# Editing a nanobody against a Lachnospiraceae thioredoxin domain-containing protein

The target was a thioredoxin domain-containing protein from Lachnospiraceae, or possibly one domain of it.

Target sequence: MMYNDGESMRNDGESMRIEVKQYGSETCAPCVAIRRKLEEWQRAHPTVKYSYLPIEVHQEEAAQKGILSVPTVIAEIDGTEVARESGYFSLDKMLARLERYMKMAGETEL

Starting nanobody, numbered sequentially rather than by an antibody scheme: EVQLVESGGGLVQPGGSLTLSCAASGSSKIIFIMAWYRQAPGKKRELVAGINYAGGTKYADSVKGRFTISRDNAKNSVYLQMNSLRAEDTAVYYCAVRPVQDPDLYHWGQGTLVTVSS

Co-folded model of the target and the binder:
């Protein structure tokens, strides 16, 4: 994971920060498949930040967010959690929901 | 559940101005779309103005150039600046929002009355 601590000042309502965080483990075989799909999806959505977070070295964060199993995927807009899936779930449906949220957040058809 | 509190309605003379405000509370979640609708007696409720999370706006043709919608995402608040008011603007004005937790349906305020009369 590349460390990125660059802070940018928000412009007037234009700097919407979208993050997808995947919590996983070295002993979690399904986590590899999820990670590969998320990396591919993120390349098609370059304004989204994707992070893979091994729970072995992020134990405090995992506890505070209530991560009870892996894989767990959390989506955030400006630091606010807007979607979460754990264990057995459809990643495609989760990503379609996030894409809809991104569209609604910038949608001009009201 | 999102709670909406509207304020700023009242009686004003033609050509006057009012600012409507609406604060969304009960949740600190993202609100994708915030809007003002109005309903005059005997008429259907109509969109006046809307604003998305990114700041994009849309206006009814009848209010363009006179009304300005804005929002403060940190406060989950939406505002309608109404200038050059006309008798035809008399209506109950409703705040409406589409929050992230229920994004397919508008959640409605109770309304605030605006009367434009000489």
């Amino acid at each position: 994971m590349m460390y990125n601590d660059g802070e940018s000042m928000r412009n007037d309502g234009e700097s919407m920060r979208i993050e997808v965080k995947q919590y996983g483990s070295e002993t979690c075989a399904p986590c590899v498949a999820i990670r590969r799909k998320l990396e591919e999806w993120q390349r098609a959505h370059p304004t989204v930040k994707y992070s893979y977070l091994p729970i072995e070295v992020h134990q405090e964060e995992a506890a505070q967010k209530g991560i009870l199993s892996v894989p767990t995927v959390i989506a955030e807009i400006d630091g606010t959690e807007v979607a979460r899936e754990s264990g057995y779930f459809s990643l495609d449906k989760m990503l379609a929901r996030l894409e809809r949220y991104m569209k609604m957040a910038g949608e001009t058809e009201l | 559940e999102v709670q909406l509190v509207e304020s700023g309605g009242g009686l004003v003379q033609p050509g006057g101005s009012l600012t409507l405000s609406c604060a969304a509370s009960g949740s600190s979640k993202i609100i994708f779309i915030m809007a003002w609708y109005r309903q005059a007696p005997g008429k259907k409720r109509e969109l006046v103005a809307g604003i998305n999370y990114a700041g994009g706006t849309k206006y009814a043709d009848s209010v363009k150039g006179r009304f300005t919608i804005s929002r403060d995402n940190a406060k989950n608040s939406v505002y309608l600046q109404m200038n050059s008011l006309r008798a035809e603007d008399t209506a109950v004005y409703y705040c409406a929002v589409r929050p992230v937790q229920d994004p397919d349906l508008y959640h409605w305020g109770q309304g605030t009355l605006v009367t434009v009369s000489s």

All structures and effects on binding described here were predicted by computer, not measured in a lab.

## Mutant 1: D104E

The starting nanobody served as the reference, and its D104, in CDR3, formed a salt bridge with target R100. Lengthening it to glutamate was predicted to leave binding about the same, so the edit was not kept. E104 made the same bridge, suggesting that either acid could reach the flexible arginine.

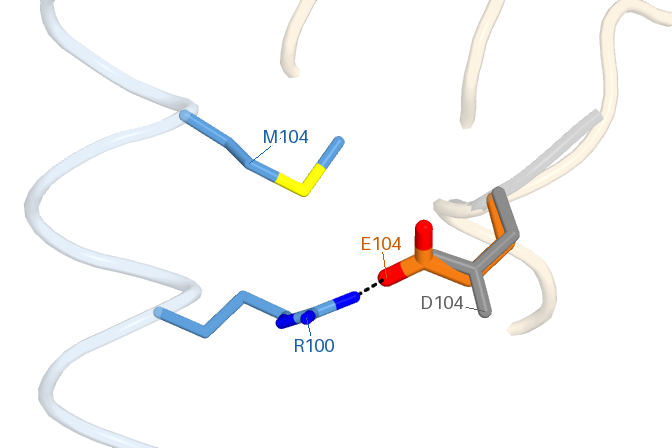
D104E near target R100 and M104, with the old binder laid onto the new pose, the old side chain gray, the new one orange and target residues blue. Here and below, any dashes link polar atoms that lie close in one sampled model; the text follows the consensus of the predictions, so the two can differ.

## Mutant 2: P103V

Next door in CDR3, binder P103 rested against target M104. Valine made no appreciable difference to predicted binding, and proline stayed. V103 touched target R100, Y101 and M104, while binder I33 also picked up M104. The extra contact with this helix may have been offset by losing proline's rigidity.

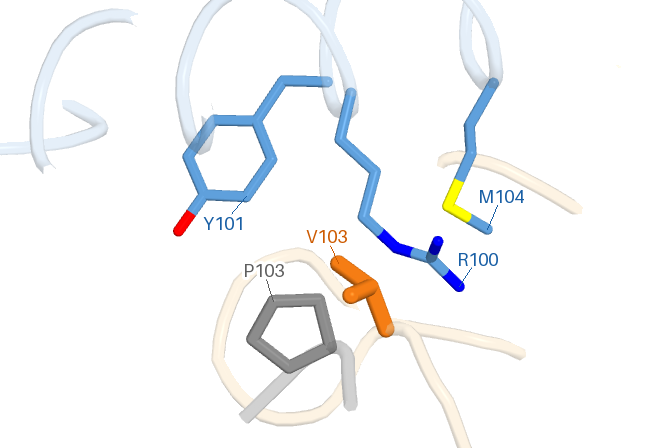
P103V beside target R100, Y101 and M104.

## Mutant 3: D104S

This edit replaced binder D104, the salt-bridge partner of target R100, with a small, neutral serine. It was predicted to diminish binding sharply and was dropped. The mutant could not be placed reliably on the target. Since glutamate had been tolerated, the negative charge was probably what mattered.

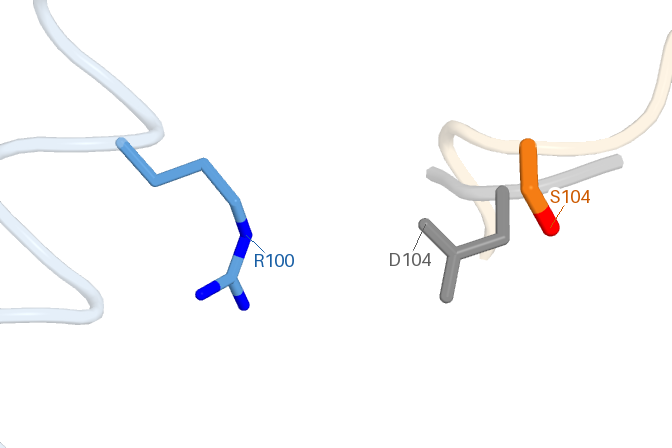
D104S with target R100.

## Mutant 4: Y53R

In CDR2, binder Y53 lay against target M16, I77, D78 and A105. It hydrogen-bonded to D78, and its backbone bonded to that of A105. Arginine here was predicted to diminish binding, leaving the reference unchanged.

R53 kept the backbone bond and the contacts with target M16 and A105, and it formed a salt bridge with D78, but it lost I77. An ion pair apparently could not make up for an aromatic ring covering that hydrophobic side chain.

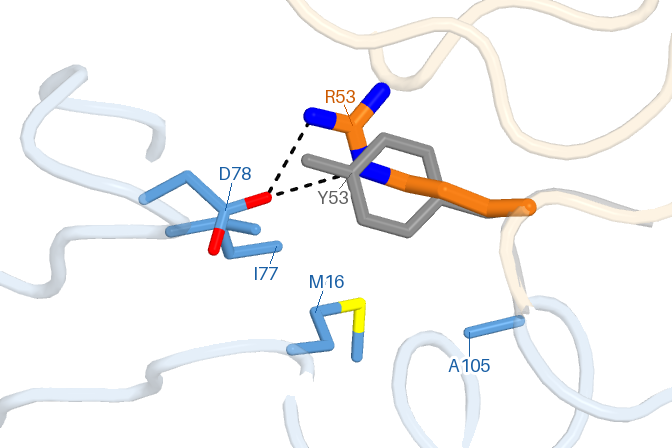
Y53R among target M16, I77, D78 and A105.

## Mutant 5: N52T

Binder N52, also in CDR2, sat where the target's helix gave way to a loop, touching A105, G106 and E107 and hydrogen-bonding to the backbone of G106 and E107. The change to threonine was predicted to boost binding, and this mutant became the reference.

T52 kept the bond to target G106 and packed against G106 and L110, while binder A54 gained contact with G106. Threonine carries both a hydroxyl and a methyl group, a compact combination that likely suited exposed backbone beside a hydrophobic surface.

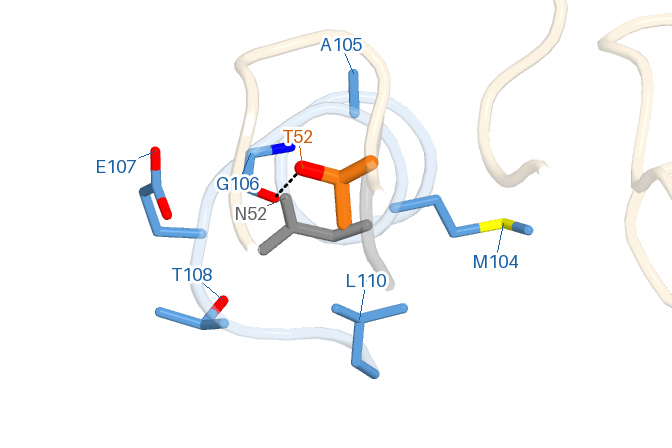
N52T alongside target M104 through T108 and L110.

## Mutant 6: F32L

From CDR1, binder F32 leaned on the target helix at Y101, M104 and A105. With the smaller leucine, the prediction was a boost in binding, so F32L joined N52T in the reference.

L32 touched the same residues, but its neighbors adjusted. Binder I33 reached target M104, binder T52 moved its hydrogen bond from target G106 to A105 and packed there too, and binder A54 let go of G106. Less bulk may have allowed the loops to settle more comfortably around the helix.

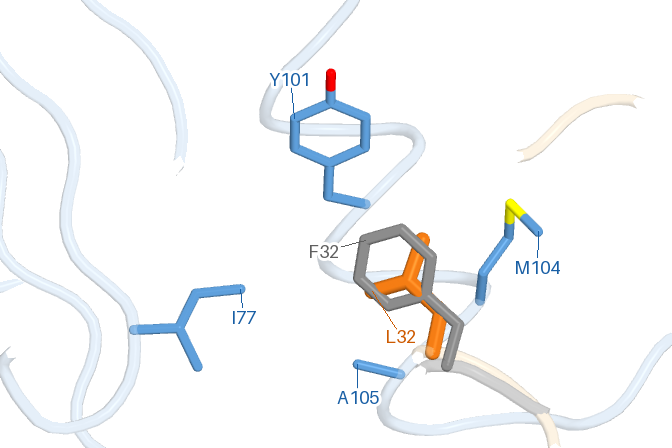
F32L with target I77, Y101, M104 and A105.

## Mutant 7: Y53I

Isoleucine took the place of binder Y53, which had covered target M16, I77 and A105 and hydrogen-bonded to D78. The edit was predicted to diminish binding greatly and was discarded. No dependable binding arrangement emerged. Hydrophobicity alone seemed insufficient, perhaps because isoleucine lacked both tyrosine's reach and a polar group for D78.

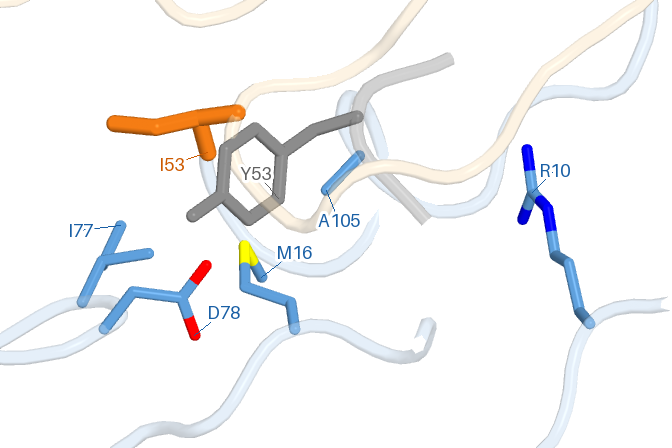
Y53I near target R10, M16, I77, D78 and A105.

## Mutant 8: Y106G

Binder Y106, in CDR3, only grazed target L110. Removing its side chain was predicted to diminish binding, so tyrosine was retained. The glycine had no lasting contact with the target, although binder T52 regained its hydrogen bond to target G106 and binder A54 touched that residue again. These contacts did not explain the decline; glycine may have loosened CDR3.

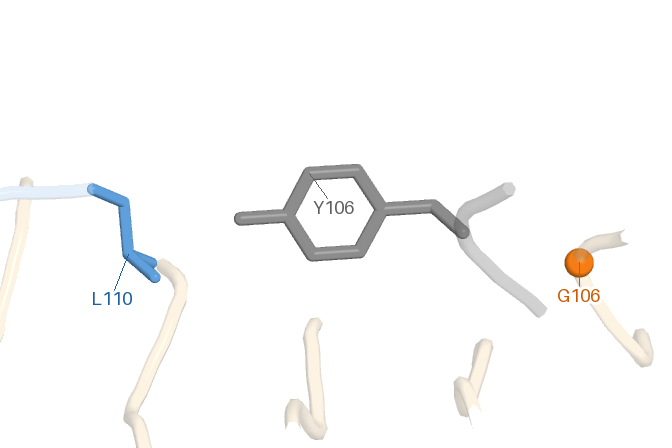
Y106G with target L110.

## Mutant 9: I30Y

In the reference, I30 of CDR1 sat against T80 and V82 on a target strand. Swapping it for tyrosine was predicted to diminish binding severely, and the reference stood. The mutant had no convincing docked position, so the cause was uncertain, but a long, polar-tipped ring may have fitted poorly where a compact aliphatic group had been.

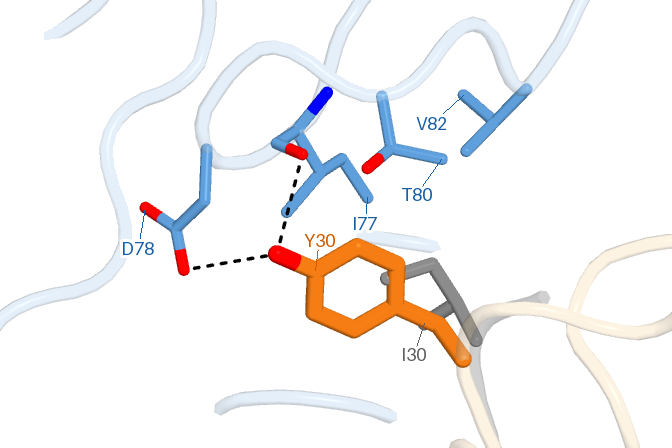
I30Y beside target I77, D78, T80 and V82.

## Mutant 10: Y53R

Arginine replaced binder Y53 again, now with N52T and F32L present. The tyrosine still contacted target M16, I77, D78 and A105. Once more the edit was predicted to diminish binding and was left behind.

As before, R53 formed a salt bridge with target D78 and gave up I77. This time binder L32 also lost target A105. The repeat strengthened the inference that the ring's packing was worth more than the added charge.

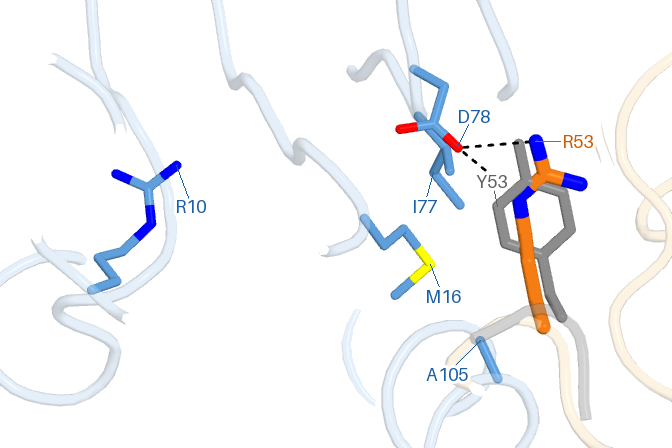
Y53R with target R10, M16, I77, D78 and A105.

## Mutant 11: A54L

Binder A54, in CDR2, met target A105 through a hydrogen bond between their backbones. Enlarging it to leucine left predicted binding essentially level, and alanine remained. L54 preserved the bond and reached target S15, M16, A105 and G106, while binder T52 stopped packing against A105. The gains and the loss may have canceled, or contact with a possibly mobile target loop may have counted for little.

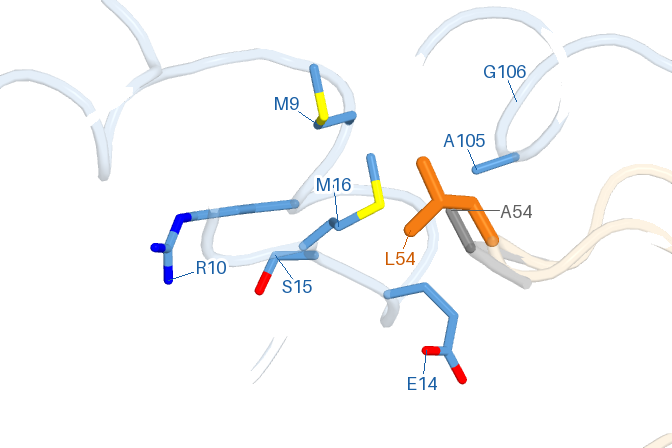
A54L among target residues including S15, M16, A105 and G106.

## Mutant 12: G55D

Binder G55, further along CDR2, had no persistent partner on the target. Introducing aspartate was predicted to have little effect on binding, and the edit was not adopted. D55 found no steady partner either, so its charge presumably faced solvent.

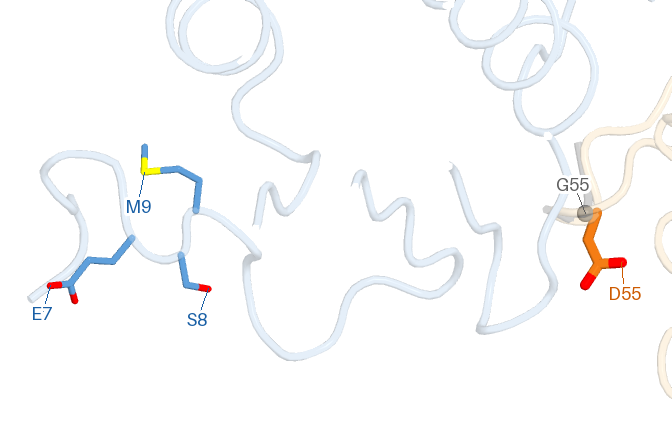
G55D with target E7, S8 and M9.

## Mutant 13: G56Q

The adjacent binder residue, G56, likewise made no stable contact with the target. Glutamine was predicted neither to boost nor to diminish binding noticeably, so the reference kept glycine. Q56 did hydrogen-bond to the backbone of target G106. That bond may only have repaid the cost of displacing water and ordering a flexible side chain.

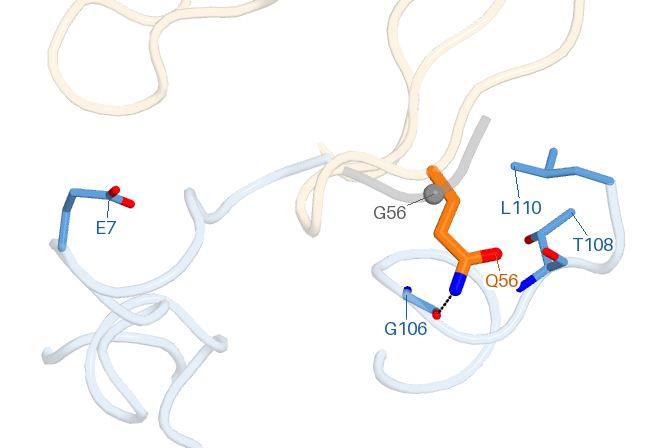
G56Q near target E7, G106, T108 and L110.

## Mutant 14: V100E

In CDR3, binder V100 nestled against target V82 and Y101. Glutamate at this position was predicted to diminish binding by a wide margin and was rejected.

E100 still touched target Y101, with a backbone hydrogen bond as well, but it lost V82 and the nanobody shifted. Binder L32 lost its contact with target A105, and binder Y53 lost its backbone bond there, though binder A54 gained target G106. Placing a charge on a hydrophobic patch probably unsettled the wider interface.

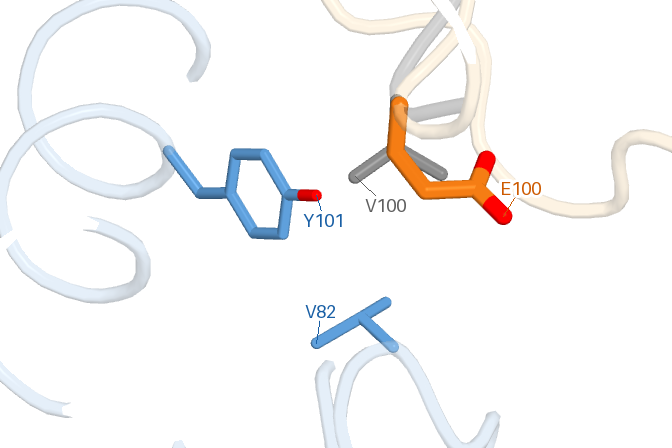
V100E beside target V82 and Y101.

## Mutant 15: I33F

Binder I33, in CDR1, spanned target M104 and L110. The phenylalanine mutant showed diminished binding in the prediction and was set aside. F33 held no consistent contact with the target. Both side chains are hydrophobic, so shape was the likelier problem, with a flat ring unable to sit where branched isoleucine had.

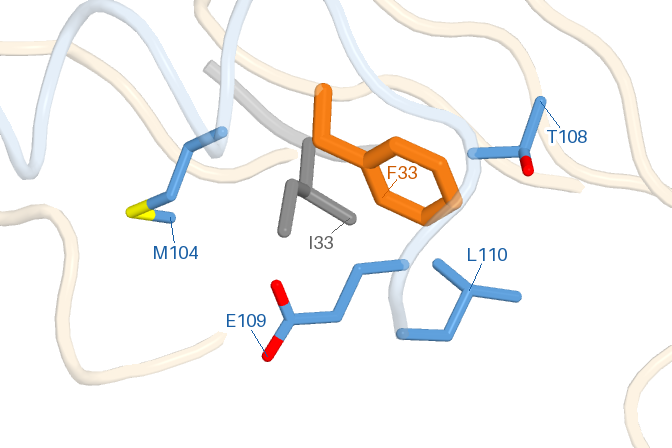
I33F with target M104, T108, E109 and L110.

## Mutant 16: T52F

Binder T52 now lay along target A105, G106, E107 and T108, hydrogen-bonded to the A105 backbone. Exchanging it for phenylalanine was predicted to diminish binding drastically, so threonine stayed. F52 touched the same stretch plus target L110, but the hydrogen bond vanished and the nanobody changed position. The helix end appeared to suit a small polar residue better than a bulky ring.

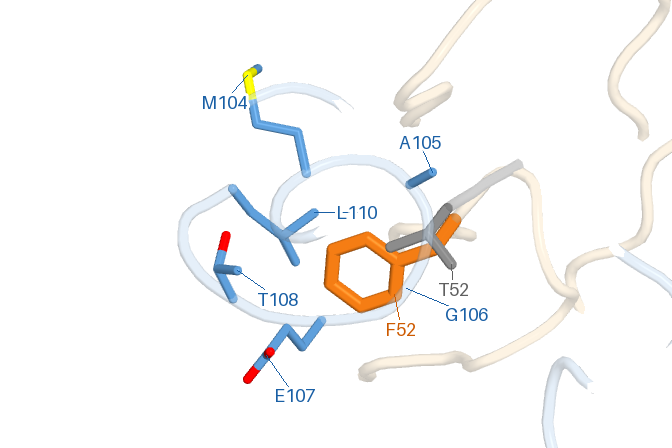
T52F alongside target M104 through T108 and L110.

## Mutant 17: I33Y

Here tyrosine replaced binder I33, which had been touching target M104 and L110. This edit was predicted to diminish binding and was not carried forward. Y33 held on to L110 but lost M104. Neither aromatic replacement had maintained both contacts, which pointed again to isoleucine's shape.

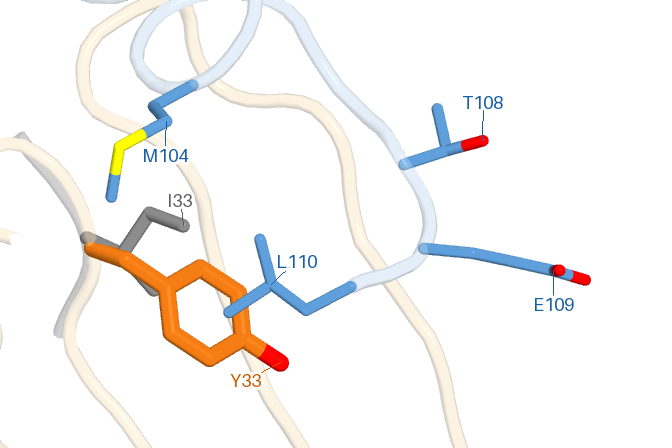
I33Y near target M104, T108, E109 and L110.

## Mutant 18: G55S

Binder G55, still without a regular target contact, became serine. Predicted binding hardly moved, and the reference was unchanged. Like aspartate before it, S55 formed no lasting interaction, suggesting a tolerant position outside the working interface.

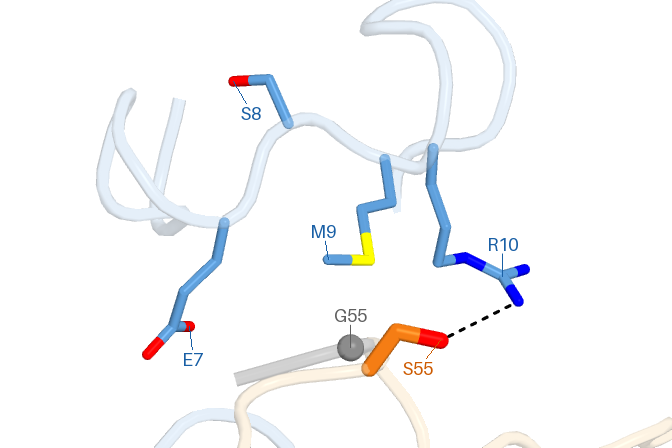
G55S with target E7, S8, M9 and R10.

## Mutant 19: Y53V

Valine was substituted for binder Y53 at its site against target M16, I77, D78 and A105. The edit was predicted to diminish binding steeply, and tyrosine was kept. As with isoleucine, the complex could not be modeled with confidence. Short, branched side chains probably could not span this site, whereas arginine had at least reached D78 and suffered less.

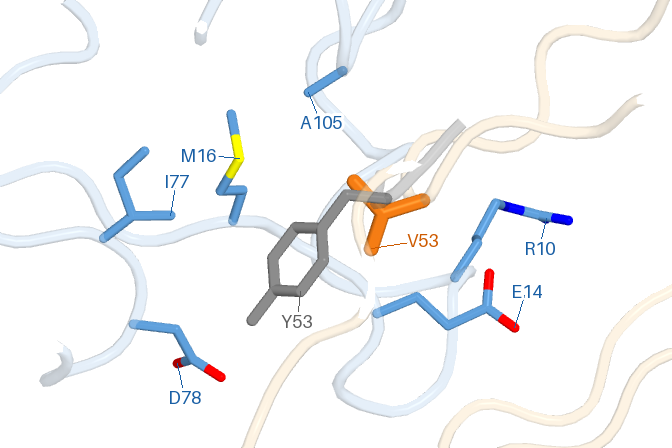
Y53V among target R10, E14, M16, I77, D78 and A105.

## The final design

The best design carried N52T and F32L. Together, these edits were predicted to boost binding greatly over the starting nanobody, with moderate confidence in the modeled interface.

Final sequence: EVQLVESGGGLVQPGGSLTLSCAASGSSKIILIMAWYRQAPGKKRELVAGITYAGGTKYADSVKGRFTISRDNAKNSVYLQMNSLRAEDTAVYYCAVRPVQDPDLYHWGQGTLVTVSS

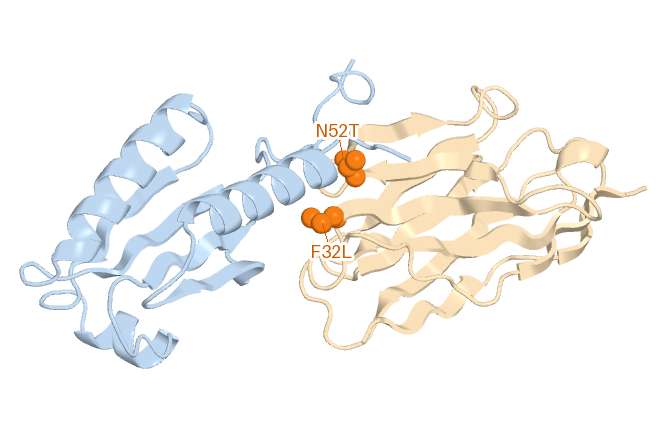
The whole final complex, with the target pale blue, the binder pale orange and the side chains changed by F32L and N52T as orange spheres.

## What this target wants from a binder

The predictions favored compact aliphatic side chains on the target's helix and neighboring surfaces: binder I30 against target T80 and V82, L32 against Y101, M104 and A105, I33 against M104 and L110, and V100 against V82 and Y101. Aromatic rings fared worse at binder positions 30, 32 and 33, as did a negative charge at 100.

Around that core, they favored specific polar partners. Binder position 52 did best with threonine, bonded to the backbone at the end of the target helix. Position 53 did best with tyrosine, which could both cover target I77 and bond to D78. Position 104 called for an acid, either aspartate or glutamate, opposite target R100.

The predictions argued against a bulky ring at binder position 52, arginine or short branched residues at 53, loss of the charge at 104 and glycine at 106. The edits tried at binder positions 54, 55, 56 and 103 were roughly neutral, even when they added contacts. The predicted gains came from refining the fit of residues already at the heart of the interface.